# Reading an interface edit by edit: a nanobody against a sigma-70 factor

The target is an RNA polymerase sigma-70 factor of the ECF subfamily, from Quadrisphaera granulorum. Sigma factors guide RNA polymerase to promoters.

Target sequence: MQEAQFDALHRTMADEVYRFAARRTSHATAEEVTAEVFMALWTGRHKIPEPPDEQRAWVFGVARRQLLRAQAAEERHRTIGARVRAALGVGAPVVEEDVALDVLETHAARRLWDQLPVRDQEVLALTAWEGLTPAQVAAVLGVSITAVTTRLHRARRHLADLQQSPHEDTAGDRS

The binder is a nanobody, a single antibody domain that usually makes contact through three loops, CDR1, CDR2 and CDR3.

Starting binder sequence: EVQLVESGGGVVQPGGSLRLSCVASRITLGSSFNAWYRQTPGNQRDWLATISPRGRTEYADSVKGRFTVSRDNAKNTVYLQMNSLRPEDTALYYCRDFSGNYWGQGTLVTVSS

The predicted pose of the binder on its target:
């Protein structure tokens, strides 16, 4: 991919990469991931596919990997802080993890979402929020299209059960 | 063999300015992305600014409007102009080149009254 083509790709995709990261992490980390994504894409620019739909899947594949790296680095820093506190005899802050997991008091939809396997959650999010096709999701995740469609069908059926009236829809669900 | 060497760090009062330089050997900075990062004790490195091979720049919100990244291809040097410095800008500053994930050793900036 030549420099001008790369600049056009960056201009087209930068906001979408930012929104992908910002839905999944903090604003500061999303800025970093976005910058890191395009720097990594430049380094490997000779491998970027020519068709736009394949380019889009390629970009989100890089974005997912950079996000996972950034999240792992954040987790290591928290673990180091906990070890220092333990060595000094200071307890963990009361609310840090419980506040981060405080979502269950809200709705049945959130509880159902939390019960989905993480890989099913990811496939549903990539289709619903990033608007990727099953083929593009398969490319992003490095799995078969069949695995993607199976996960999507399962996740969508669970959400449809939740969206129906509990009184009648629960009695009628036999799948 | 590849070396990136940062310079221009020092002690400055709040509201002051500094210009950092990053000089490369054995690689050409303008043929890849270059970036500036900073690190405070006990924290991971934070991205600050990026300059593309064509000179397009991007900034983290925390420094936008105060910091400017630039490159002089003839001198194989990338700069970070830092204005309106604050005590929270105190950190070790690194440059990075993306042709081979190259990092400098850092230059210390201290903002203190």
């Amino acid at each position: 991919m030549q420099e001008a083509q790369f600049d056009a790709l960056h201009r087209t995709m930068a906001d979408e990469v930012y929104r992908f990261a910002a839905r999944r992490t903090s604003h500061a980390t999303a800025e970093e991931v976005t910058a890191e994504v395009f720097m990594a894409l430049w380094t490997g620019r000779h491998k970027i596919p020519e068709p736009p739909d394949e380019q889009r899947a390629w970009v989100f594949g890089v974005a997912r990997r950079q996000l996972l790296r950034a999240q792992a680095a954040e987790e290591r820093h928290r673990t180091i802080g906990a070890r220092v506190r333990a060595a000094l005899g200071v307890g963990a802050p009361v609310v840090e993890e419980d506040v981060a997991l405080d979502v269950l008091e809200t709705h049945a939809a959130r509880r159902l979402w939390d019960q989905l396997p993480v890989r099913d959650q990811e496939v549903l999010a990539l289709t619903a929020w990033e608007g990727l096709t099953p083929a593009q999701v398969a490319a992003v995740l490095g799995v078969s299209i069949t695995a993607v469609t199976t996960r999507l069908h399962r996740a969508r059926r669970h959400l449809a059960d939740l969206q129906q009236s509990p009184h009648e829809d629960t009695a009628g669900d036999r799948s | 063999e590849v070396q990136l060497v940062e310079s221009g760090g020092g002690v400055v009062q709040p509201g002051g300015s500094l210009r950092l330089s990053c000089v490369a050997s054995r690689i050409t900075l303008g043929s890849s992305f270059n970036a500036w990062y900073r690190q405070t004790p006990g924290n991971q490195r934070d991205w600050l600014a990026t300059i593309s091979p064509r000179g397009r720049t991007e900034y983290a919100d925390s420094v936008k409007g105060r910091f400017t990244v630039s490159r002089d291809n003839a001198k194989n040097t990338v700069y970070l102009q830092m204005n309106s410095l604050r005590p929270e800008d105190t950190a070790l500053y690194y440059c990075r080149d993306f042709s081979g994930n190259y990092w400098g050793q850092g230059t210390l900036v201290t903002v203190s009254s």

Residues are numbered sequentially along each chain as shown. The site of interest lies on helices of the target and includes E3, F6, D7, H10, R11, A14, D15, A28, E31, E32, T34, A35, F38, M39, W42, T43 and R45. It mixes acidic side chains with a greasy, partly aromatic patch around F38, M39 and W42, plus a few basic residues. For the starting binder, the model finds no placement on the target that it trusts.

The structures and the effects on binding all come from computer prediction; nothing here has been measured.

Each round tests its edits on the best design so far.

## Round 1: P53A

What happens when the proline at binder position 53, in CDR2, is cut down to alanine?

The edit ranks worse, so P53 stays. Neither version has a placement reliable enough to read contacts from, so the structure can't say why. Alanine is smaller than proline and lacks its rigid ring, but linking that to the result would be a guess.

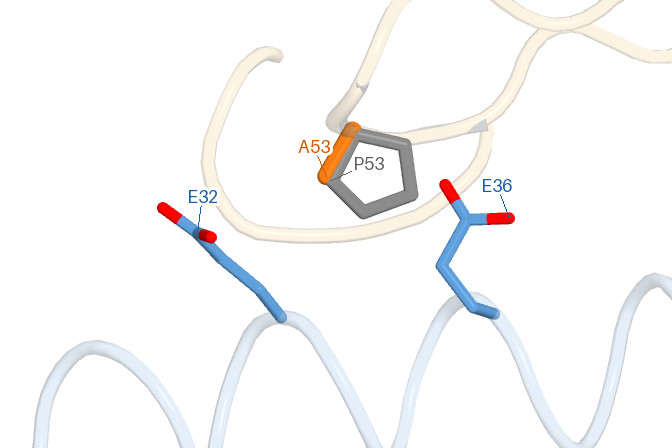
Close-up of P53A, the old binder laid onto the new pose, with the old side chain in gray, the new one in orange and target residues E32 and E36 in blue. Only one of the repeated predictions is pictured each time, with dashes for its possible hydrogen bonds; the text counts only contacts that most of the models share.

## Round 2: F33S

Can the large aromatic F33, in CDR1, give way to a small polar serine?

F33S is predicted to be harmful, and the best design so far keeps F33. Again there is no dependable pose before or after. The edit removes a big nonpolar surface, but no contact shows what that surface was doing.

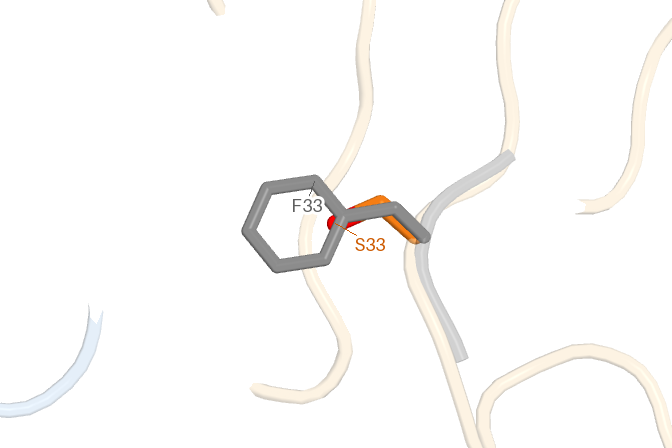
Close-up of F33S, the old binder laid onto the new pose, with no target residue close enough to be drawn.

## Round 3: R54N and E58Y

Two CDR2 residues change together: R54 becomes asparagine and E58 becomes tyrosine. Does the pair help?

It is predicted to improve binding, and both edits are carried forward. The model now finds a readable pose. N54 hydrogen-bonds to the target's E3 through its backbone, lies against E3, and forms a hydrogen bond with D7. Y58 lies against H10, a plausible match, since both side chains are aromatic. Because the edits arrive together, the gain can't be divided between them.

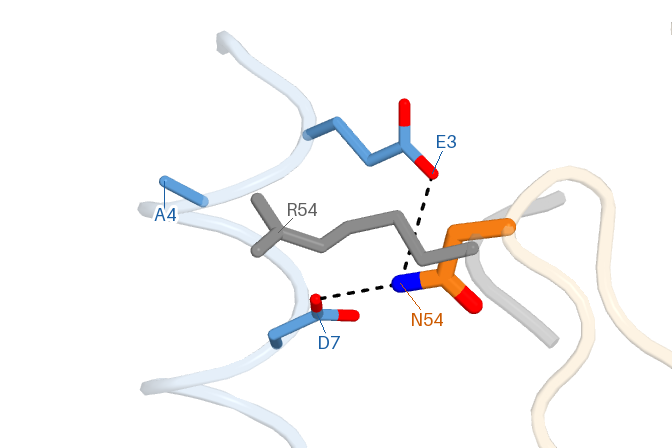
Close-up of R54N, with target residues E3, A4 and D7.

## Round 4: P53Y

Position 53 comes up again, this time with a large aromatic side chain. Does tyrosine do better there than proline?

P53Y ranks far worse, and P53 stays. In the best design so far, P53 sits against the target's W42; with tyrosine, the trusted pose disappears. Alanine also ranked worse here, so neither a smaller nor a larger side chain replaces proline. A compact, nonpolar ring may simply suit the space beside W42.

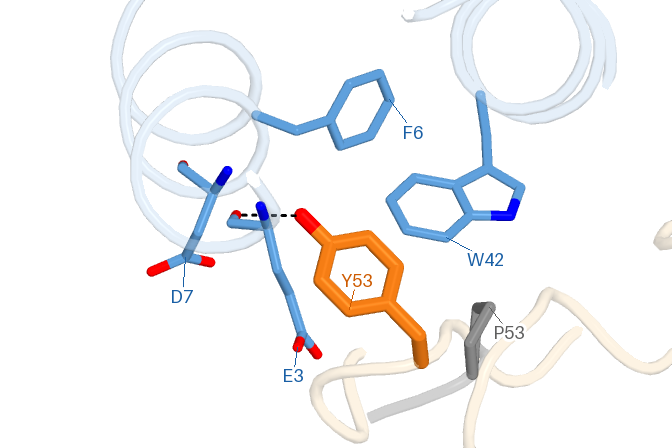
Close-up of P53Y, with target residues E3, F6, D7 and W42.

## Round 5: R56K

In CDR2, R56 is exchanged for lysine, the other long, positively charged side chain. Does the difference matter?

Hardly: the edit is predicted to be harmless, ranking about level with the best design so far, which keeps R56. Arginine forms a salt bridge with the target's D7 while lying close to the like-charged R11. Lysine loses the salt bridge in the model and still sits near R11. Keeping the positive charge in an acidic neighborhood may be why so little changes.

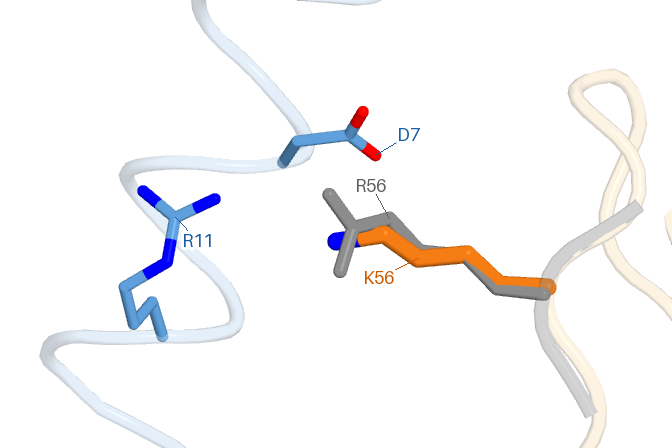
Close-up of R56K, with target residues D7 and R11.

## Round 6: Y58R

Y58, in CDR2, becomes arginine, trading an aromatic ring for a long charged chain. Is that tolerated?

No. The modelled interaction gets much weaker, and Y58 stays. The tyrosine had been resting against H10, and with arginine no reliable pose remains. The likely loss is the aromatic ring, which arginine can't supply.

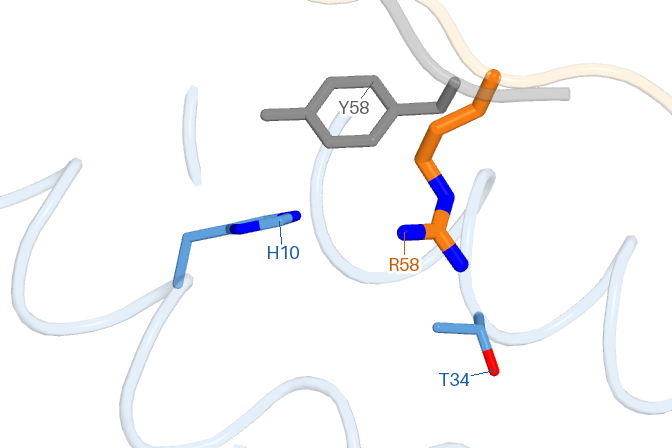
Close-up of Y58R, with target residues H10 and T34.

## Round 7: N54I and F98Y

Here N54 in CDR2 becomes isoleucine while F98 in CDR3 becomes tyrosine. What does the combination do?

Together the edits are predicted to be severely harmful, and neither is kept. Before them, N54 holds E3 and D7 through hydrogen bonds, and F98 lies against M39. Afterwards there is no trusted pose. Isoleucine's side chain can't hydrogen-bond with D7, and tyrosine brings a polar hydroxyl to a greasy contact. Either change could be to blame, and this round can't separate them.

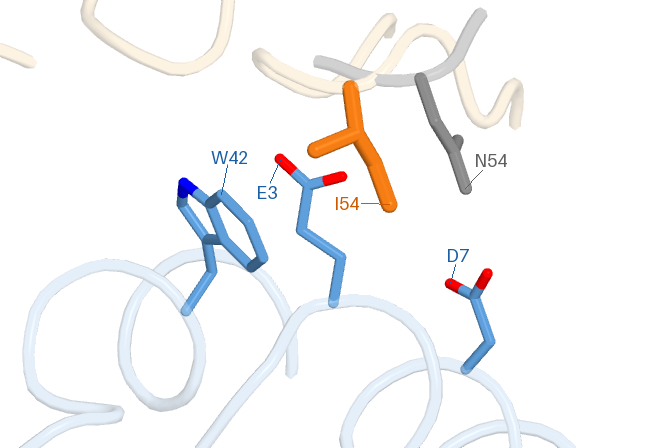
Close-up of N54I, with target residues E3, D7 and W42.

## Round 8: S99D

S99, in CDR3, becomes aspartate, which is a little larger and negatively charged. Does the charge earn its place?

The edit ranks better, and D99 joins the best design so far. S99 had no steady contact with the target, whereas D99 forms a hydrogen bond with T43. Its neighbor F98 also gains a contact with A40. Aspartate's longer, charged side chain is probably better able to engage the polar T43.

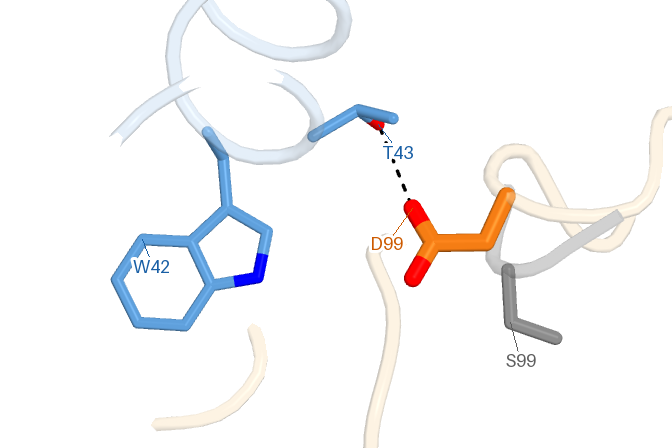
Close-up of S99D, with target residues W42 and T43.

## Round 9: T28P

T28 lies in CDR1. What if it becomes the rigid proline?

T28P is predicted to impair binding, and T28 stays. Neither residue makes a steady contact with the target, so the contacts don't explain the drop. Proline does restrict the backbone, and an indirect effect on the loop is possible, though nothing here shows one.

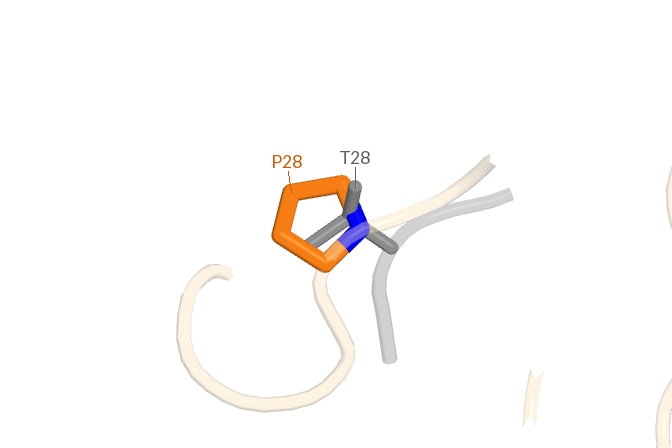
Close-up of T28P, with no target residue close enough to be drawn.

## Round 10: A35W

The binder's A35, at the end of CDR1, is replaced by tryptophan, the largest side chain of all. Is there room?

Apparently not: the edit ranks far worse, and the alanine stays. It had only grazed the target's M39, and with tryptophan the reliable pose is gone. Sheer bulk is the likeliest problem.

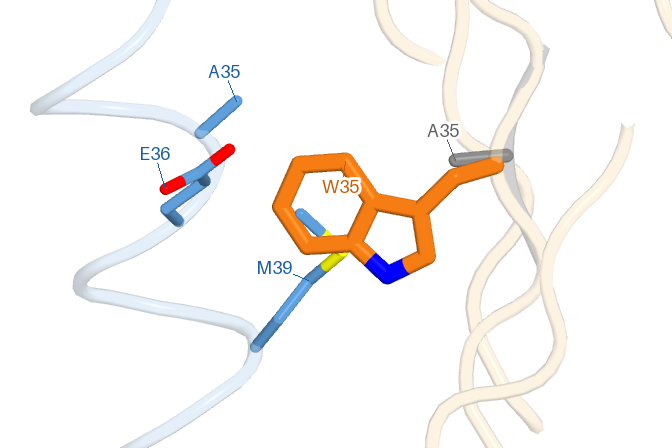
Close-up of A35W, the variant laid onto the earlier design's pose, with target residues A35, E36 and M39.

## Round 11: F98K

F98, in CDR3, becomes lysine. Can a flexible, charged chain stand in for the aromatic ring?

The modelled interaction gets far weaker, so F98 stays. The phenylalanine had been nestled against M39 and A40, both nonpolar, and the lysine variant has no trusted pose. A positive charge is probably a poor partner for that greasy surface.

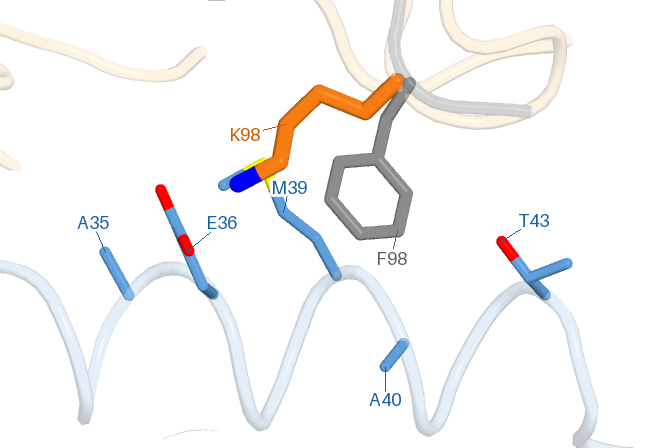
Close-up of F98K, the variant laid onto the earlier design's pose, with target residues A35, E36, M39, A40 and T43.

## Round 12: Y58L

Y58 is tested once more, now as leucine, which is nonpolar but not aromatic. Is greasiness enough?

It isn't. Y58L is predicted to be very harmful, and the tyrosine remains. Its contact with H10 is lost along with the reliable pose. Arginine and leucine have little in common except that both lack tyrosine's aromatic ring and hydroxyl, so those features seem to be what this position needs.

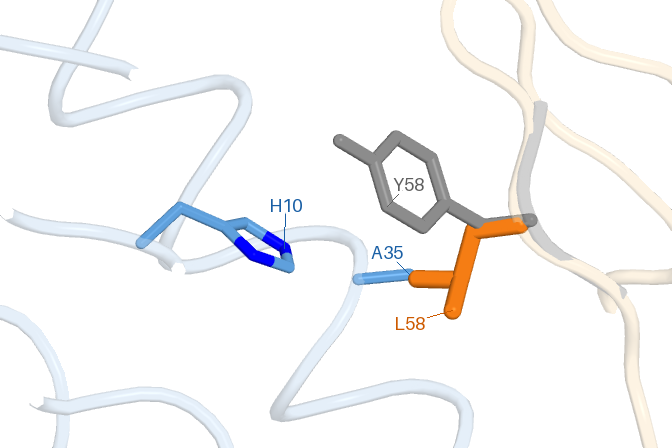
Close-up of Y58L, the variant laid onto the earlier design's pose, with target residues H10 and A35.

## Round 13: N54R

N54, in CDR2, faces acidic E3 and D7. Would a positively charged arginine serve better?

The edit ranks worse, and N54 stays. On paper the new contacts look attractive: R54 lies along E3 and forms a salt bridge with D7, where N54 has a hydrogen bond to D7. The contacts therefore don't explain the result. The lesson is that an added salt bridge doesn't guarantee a better prediction.

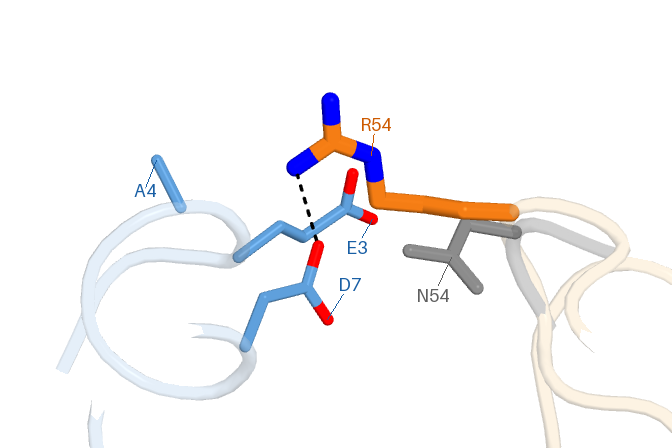
Close-up of N54R, with target residues E3, A4 and D7.

## Round 14: S32G

S32, in CDR1, loses its side chain altogether by becoming glycine. Does anything change?

Yes, S32G is predicted to be helpful, and G32 is carried forward. The serine had no steady contact, while the glycine just brushes W42. So slight a touch hardly accounts for the gain, though a smaller residue may let the loop sit more comfortably near that large ring.

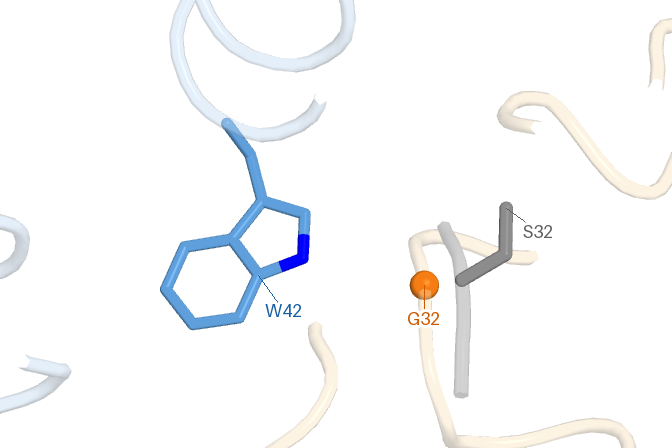
Close-up of S32G, with target residue W42.

## Round 15: N101T

N101, in CDR3, becomes threonine. Can a position away from the target matter?

In the model it does: the edit ranks better, and T101 is kept. Neither residue touches the target steadily, but the whole pose shifts. F33 now meets H10 and F38, and N54 lies against D7. In exchange, Y37 loses a hydrogen bond to E36, and Q44 loses its contacts with E74 and H77. The new contacts at the central site may outweigh the lost ones, but how threonine causes the shift is unclear.

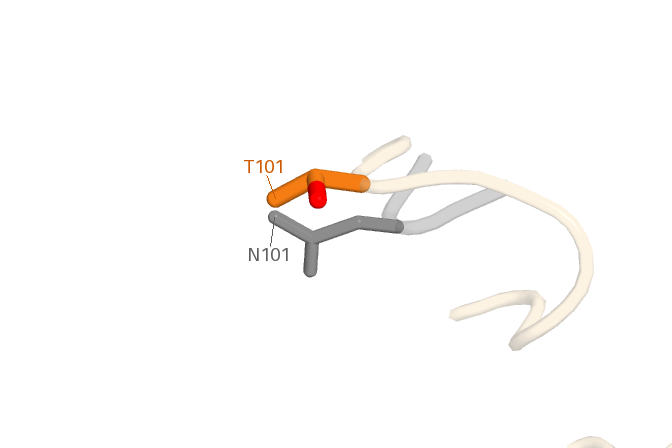
Close-up of N101T, the old binder laid onto the new pose, with no target residue close enough to be drawn.

## Round 16: T50V

T50, in CDR2, becomes valine, similar in size but without the hydroxyl. Does a greasier side chain help?

It is predicted to impair binding, so T50 stays. Both residues lie against M39, so the direct contact looks unchanged. Elsewhere, W47 gains contacts with E36 and M39, and D61 gains a backbone hydrogen bond to E32, while F33 loses M39 and Y58 loses E31. Losing those two aromatic contacts may cost more than the gains return.

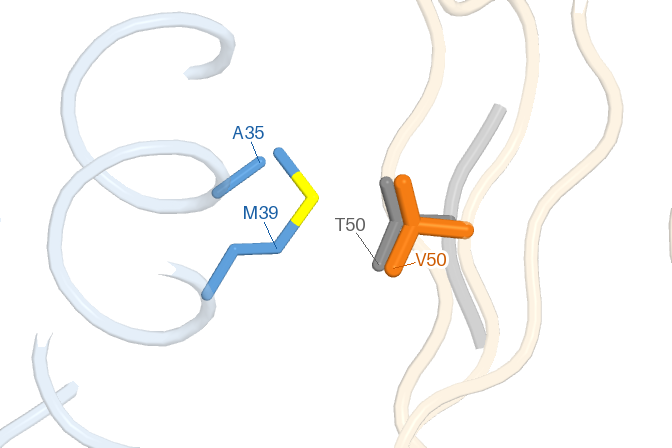
Close-up of T50V, with target residues A35 and M39.

## The final design

The overall best is the design that stands after N101T. It carries R54N, E58Y, S99D, S32G and N101T, and it ranks far better than the start, with a confidently predicted interface.

Final binder sequence: EVQLVESGGGVVQPGGSLRLSCVASRITLGSGFNAWYRQTPGNQRDWLATISPNGRTYYADSVKGRFTVSRDNAKNTVYLQMNSLRPEDTALYYCRDFDGTYWGQGTLVTVSS

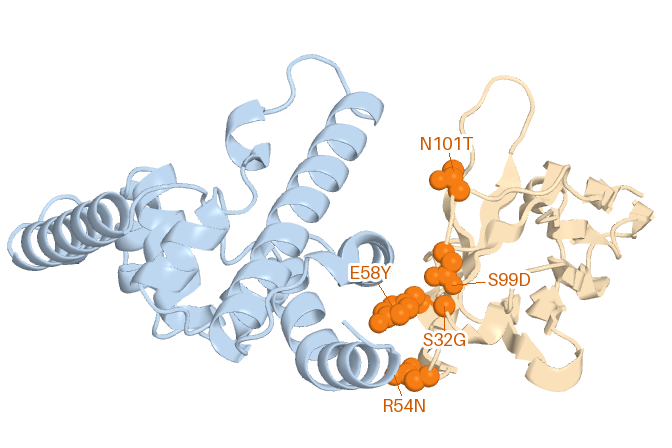
The whole final complex, with the target in pale blue, the binder in pale orange and the side chains that differ from the start as orange spheres.

## What this target wants from a binder

The predictions favor an aromatic anchor at each of three positions. Y58 reaches H10, E31, T34 and A35, and both arginine and leucine fail there. F98 lies against M39; lysine fails badly, while tyrosine was tried only alongside N54I and remains unresolved. F33 spans F6, H10, F38, M39 and W42, and serine ranks worse.

Around these anchors, the predictions favor a compact proline at 53 beside W42, since both alanine and tyrosine rank worse. At 54 they favor asparagine, which engages D7; arginine ranks worse despite its salt bridge. Position 56 wants a positive charge, and in the final design R56 pairs with D15. Aspartate at 99 suits the other edge, where it meets W42 and R45.

What to avoid is bulk at 35, charge at 98 and the loss of the ring at 58. T50 is best left alone, even though valine keeps its contact. Finally, positions 28, 32 and 101 touch the target little or not at all, yet edits there still shift the prediction, so a residue without contacts isn't necessarily free to change.